User: Which surface of D,D-heptose 1,7-bisphosphate phosphatase does this 75-residue minibinder cover?

Bacterial target: MPKNKAIFFDRDGTLNVDVDYLHDPADFVWTEGAIDAVRWANTHGYLAIVVTNQSGVARGYFPENDVTRLHDWMNAELQKCGAHIDAFYYCPHHPAAKIPAYRQDCDCRKPAPGLLLRALREHDIDPAASLMIGDAPRDITCAEQAGVRGVLYTGGDLCAAVRRELG

Starting binder: RRLEWRWYYLTREEFERIAERNGLDAEEIIREAREVPDDVYVQGEGFTLVVFKDEEGNLVFQIYALREDAEEIIR

Reply: Mostly the target's loops, around Asp20 and Tyr21 and from His94 to Ala112, plus helix residues including Arg59, Pro137, Thr141 and Gln145. All structures and binding effects here come from prediction, not laboratory measurement. Each replacement is made in the template, the best binder so far.

User: Binder Glu55 rests against target Lys98. Is glutamate 55 to leucine an improvement?

Reply: No, it's predicted to be on par. Leucine keeps that contact, so the negative charge seems unnecessary.

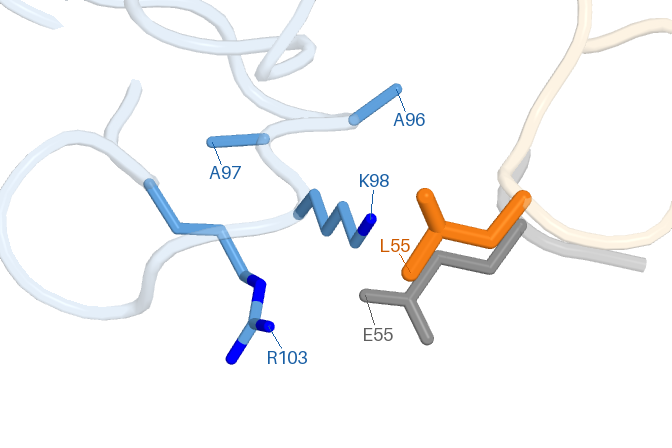
Glutamate 55 to leucine near target Lys98, with the old side chain gray, the new one orange and target residues blue. Dashes in these pictures mark polar contacts in a single prediction; the text counts only contacts that most of the models share.

User: Binder Tyr64 lies against target Pro111, Ala112 and Gln145, hydrogen bonding to the last. Would tyrosine 64 to asparagine strengthen the grip?

Reply: No, the modelled grip weakens. Asparagine reaches only Pro111 and is probably too small and polar to cover this patch.

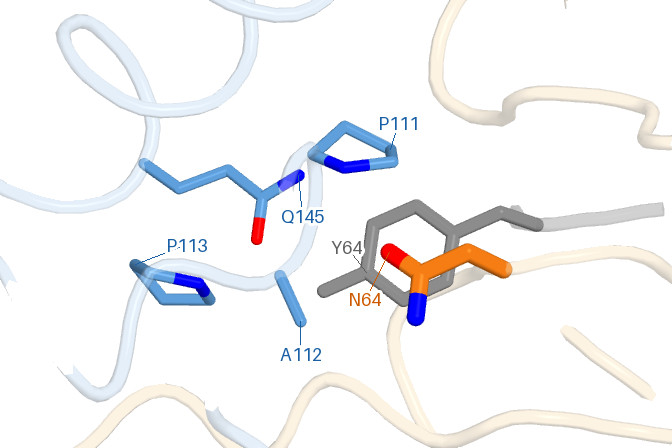
Tyrosine 64 to asparagine near target Pro111, Ala112 and Gln145.

User: How does alanine 65 to valine, at a strand position without steady target contact, alter the interaction?

Reply: The computed interaction is essentially unaltered. Valine makes no lasting contact either.

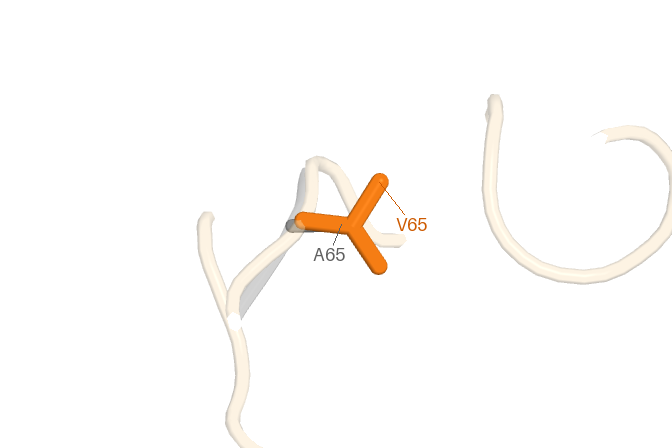
Alanine 65 to valine, with no target residue close enough to draw.

User: Is isoleucine 18 to valine, in the first helix and off the interface, an improvement?

Reply: No, the prediction is about level. The shorter side chain also stays clear of the target.

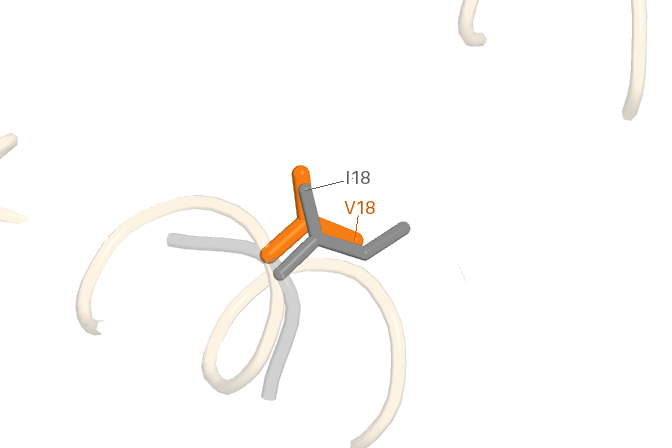
Isoleucine 18 to valine, with no target residue close enough to draw.

User: Binder Tyr9 touches and hydrogen bonds to target Asp105. Would tyrosine 9 to methionine, with tyrosine 64 to methionine on the Pro111 patch, tighten the grip?

Reply: No, predicted binding stays roughly where it was. Met9 only grazes target Pro95, Met64 covers Pro111 and Ala112, and binder Gln43 settles against target Thr141. Both tyrosine hydrogen bonds vanish, suggesting that nonpolar coverage matters more.

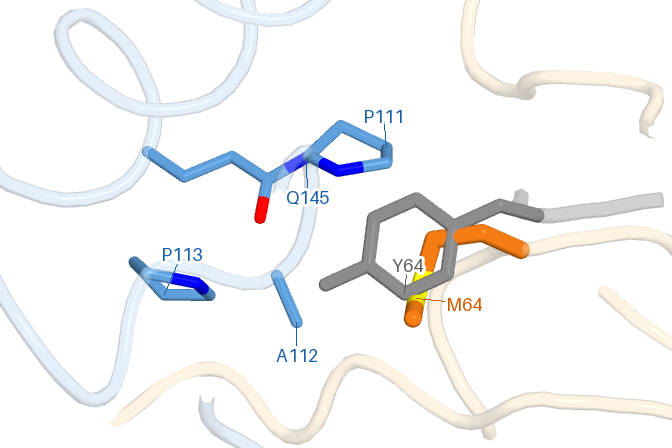
Tyrosine 64 to methionine near target Pro111, Ala112 and Gln145.

User: What about tyrosine 9 to arginine with lysine 53 to serine? Binder Lys53 just brushes target Arg59 and Ala96.

Reply: The modelled interaction hardly changes. Arg9 forms no steady contact, despite a charge that could suit Asp105, while Ser53 makes a backbone hydrogen bond to Arg59.

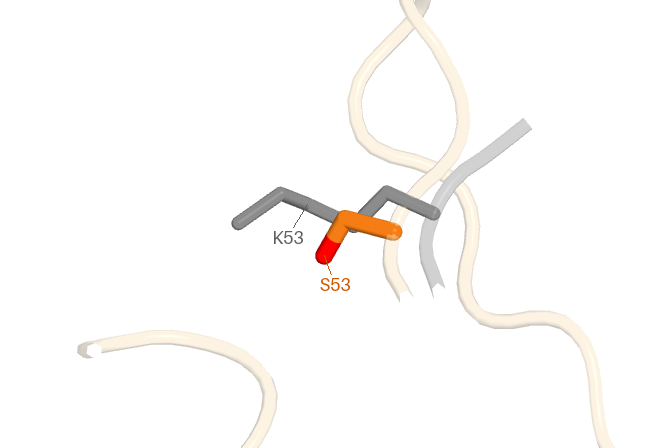
Lysine 53 to serine, with no target residue close enough to draw.

User: Binder Gln43 touches target Pro137 and hydrogen bonds to Thr141. Is glutamine 43 to threonine an improvement?

Reply: Yes, a predicted improvement, and it becomes the template. Threonine keeps Pro137 but loses the hydrogen bond, so contacts don't explain the gain. Its branched side chain may stabilize the strand.

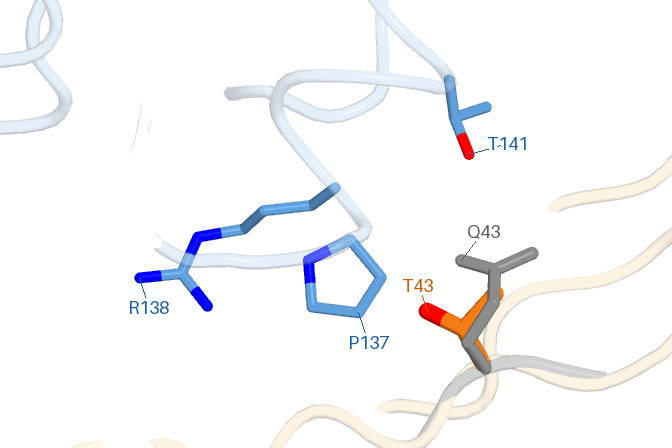
Glutamine 43 to threonine near target Pro137, Arg138 and Thr141.

User: Binder loop residue Pro37 meets target Asp20 and makes a backbone hydrogen bond to Tyr21. Would proline 37 to valine strengthen the grip?

Reply: No, expected binding is much the same. Valine keeps both contacts and leans on Tyr21, while binder Asp38 stops doing so, perhaps an even trade.

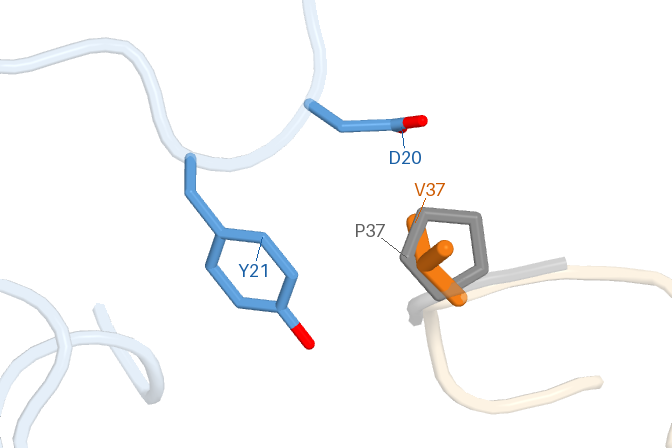
Proline 37 to valine near target Asp20 and Tyr21.

User: How does alanine 26 to proline, off the interface in the second helix, act with tyrosine 64 to tryptophan on the Pro111 patch?

Reply: The predicted interaction is enhanced, and both enter the template. Trp64 retains Pro111, Ala112 and the Gln145 hydrogen bond, while Pro26 makes no steady contact. The larger ring may cover the patch better, though proline could contribute by stiffening the binder.

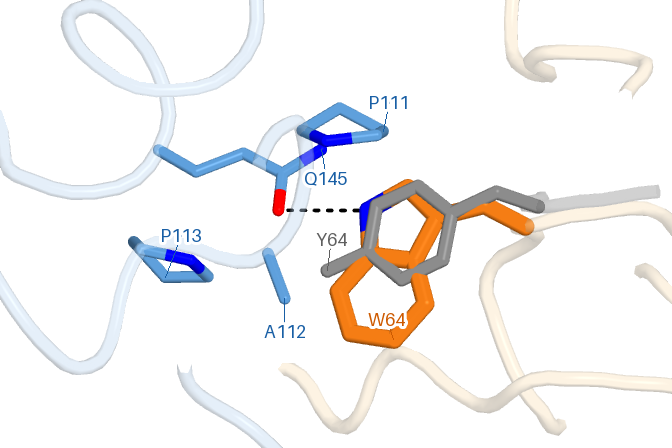
Tyrosine 64 to tryptophan near target Pro111, Ala112 and Gln145.

User: One variant combines tryptophan 5 to asparagine, aspartate 38 to serine, threonine 48 to methionine and tryptophan 64 to phenylalanine. The old residues meet target Gln145, Asp20 and Tyr21, Pro111, and the Pro111 patch, respectively. Is it an improvement?

Reply: No, it's a large predicted step backward, and the binder cannot be placed reliably. Losing both tryptophans beside Gln145 might be responsible, but no replacement can be singled out.

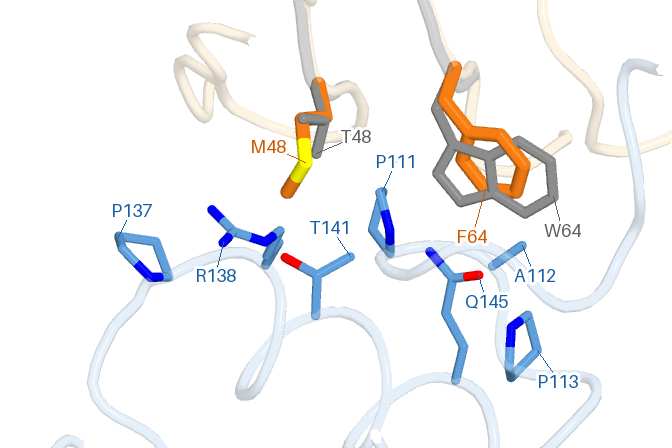
Tryptophan 64 to phenylalanine and threonine 48 to methionine near target Pro111 and Gln145, with the variant laid onto the template's pose.

User: Would tryptophan 5 to threonine, against target Gln145, and proline 37 to methionine, against Asp20 and Tyr21, strengthen the grip?

Reply: No, the computed grip weakens. Thr5 still touches Gln145. Met37 keeps Tyr21 but trades Asp20 for target Tyr61, and binder Asp38 loses its hydrogen bond to Tyr21. Either less bulk at 5 or a disturbed loop could be the cause.

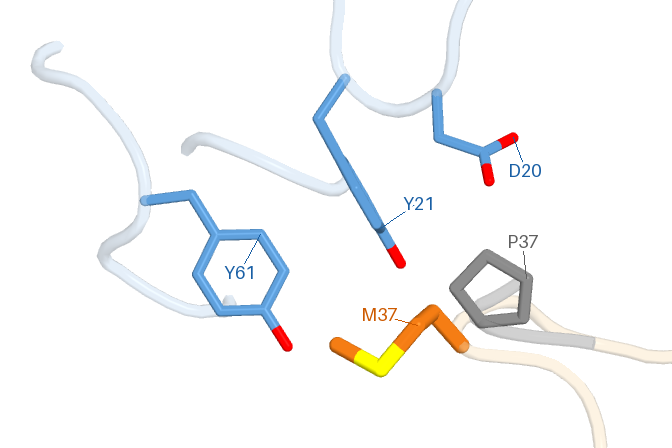
Proline 37 to methionine near target Asp20, Tyr21 and Tyr61.

User: Binder Gln62 hydrogen bonds to target Asp105 and Arg109. How does glutamine 62 to aspartate, with tyrosine 9 to histidine beside Asp105, alter the interaction?

Reply: The predicted interaction is diminished. His9 has no lasting contact, and Asp62 loses both bonds while bringing negative charge near Asp105. That is the likelier cause, since other variants tolerate losing Tyr9.

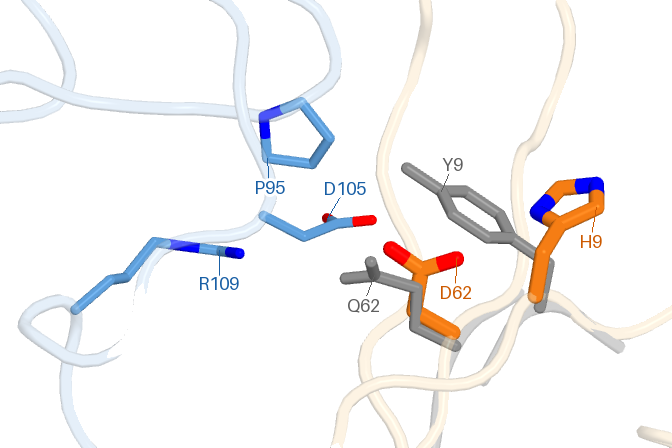
Glutamine 62 to aspartate and tyrosine 9 to histidine near target Pro95, Asp105 and Arg109.

User: Take tyrosine 9 to threonine, leucine 24 to phenylalanine, valine 60 to alanine and leucine 66 to valine. Only Tyr9 holds a steady target contact, with Asp105. Is this an improvement?

Reply: Yes, the prediction improves, and all four join the template. None of the new residues steadily touches the target, but binder Gln62 now rests on target Pro95. The binder may repack subtly, though the contacts explain little.

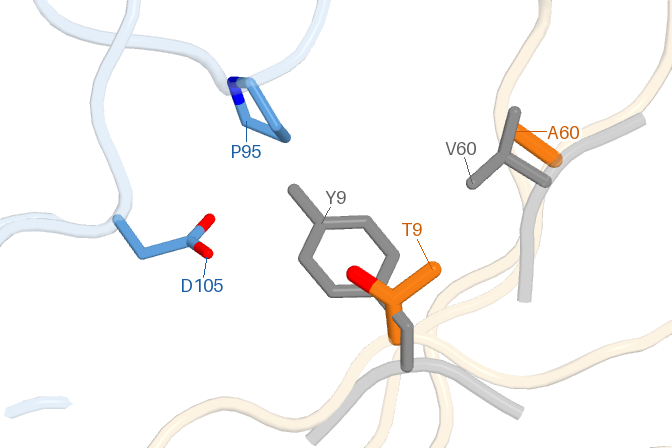
Tyrosine 9 to threonine and valine 60 to alanine near target Pro95 and Asp105.

User: Would proline 37 to serine, threonine 48 to aspartate, valine 50 to threonine and phenylalanine 52 to leucine strengthen the grip? In order, the old residues touch target Asp20 and Tyr21, Pro111, Arg109 faintly, and His94, Pro95 and Ala96.

Reply: No, the modelled grip is far weaker. Ser37 loses its contacts and Leu52 loses Ala96, while Thr50 still grazes Arg109. Binder Asp39 loses its salt bridge to Arg109, and Gln62 leaves Pro95. These scattered losses apparently outweigh gains such as Asp48's hydrogen bond to target Thr141.

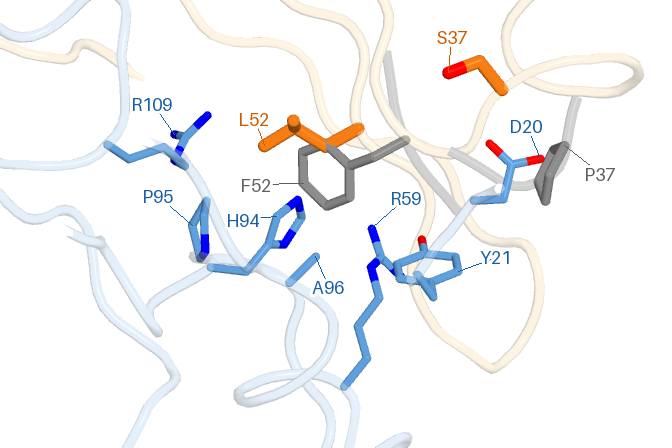
Phenylalanine 52 to leucine and proline 37 to serine near target Asp20, Tyr21, His94, Pro95 and Ala96.

User: How do arginine 2 to glutamine, tyrosine 41 to phenylalanine, aspartate 54 to proline and tryptophan 64 to phenylalanine act together? Arg2 has no steady contact, Tyr41 meets target Pro111 and Arg138, Asp54 skims Ala96, and Trp64 covers its patch.

Reply: The predicted interaction is greatly diminished. Most contacts survive, but Phe64 cannot hydrogen bond to Gln145, and binder Gln62 leaves Pro95. The methionine variant tolerates losing that bond, so it seems an incomplete explanation. Proline, lacking a backbone NH, may also disrupt the strand.

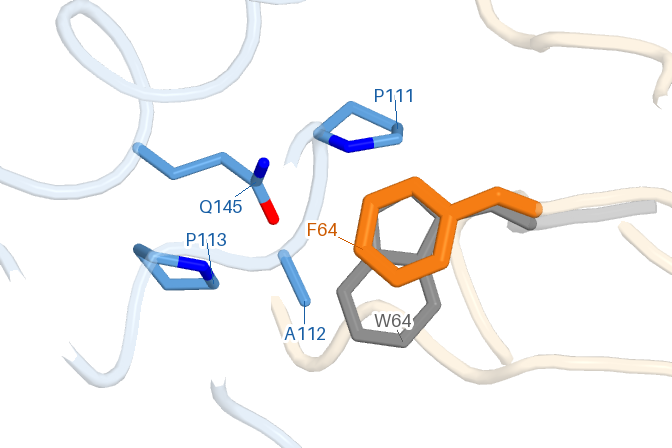
Tryptophan 64 to phenylalanine near target Pro111, Ala112 and Gln145.

User: Is phenylalanine 52 to methionine, against target His94, Pro95 and Ala96, an improvement when paired with glutamate 55 to leucine, against Lys98?

Reply: No, it's a predicted step backward. Leu55 keeps Lys98, but Met52 loses Ala96, and binder Asp39 again loses its Arg109 salt bridge. Leu55 alone is neutral in the starting binder, which points to the missing ring.

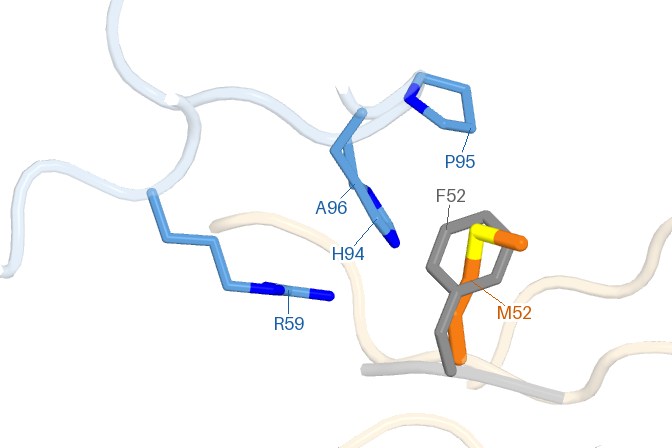
Phenylalanine 52 to methionine near target Arg59, His94, Pro95 and Ala96.

User: Which design is best overall?

Reply: The template carrying Thr9, Phe24, Pro26, Thr43, Ala60, Trp64 and Val66. It is predicted to bind far better than the start, with a confidently modelled interface.

Final binder: RRLEWRWYTLTREEFERIAERNGFDPEEIIREAREVPDDVYVTGEGFTLVVFKDEEGNLAFQIWAVREDAEEIIR

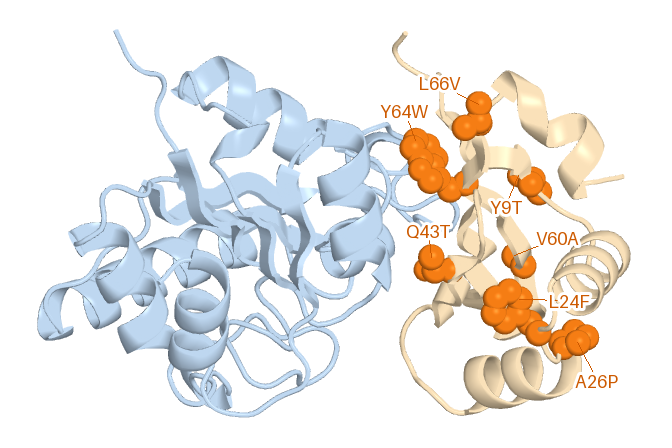
The final complex, with the target pale blue, the binder pale orange and side chains that differ from the start as orange spheres.

User: What does this target want from a binder?

Reply: The predictions favor broad side chains over its prolines: tryptophan at binder position 64 on Pro111, Ala112 and Gln145, and phenylalanine at 52 on His94, Pro95 and Ala96. Threonine suits 43 beside Pro137, and compact proline or valine suits 37. Neutral glutamine at 62 bridges target Asp105 and Arg109.

Binder Asp39 pairs with target Arg59 and Arg109, while binder Trp5, Trp7, Tyr41 and Thr48 add packing, though none of these is varied alone. Binder positions 9 and 55 appear permissive.

The predictions disfavor a small polar residue at 64 and, judging from combined replacements, negative charge near target Asp105, removing the ring at binder position 5 or 52, and phenylalanine at 64.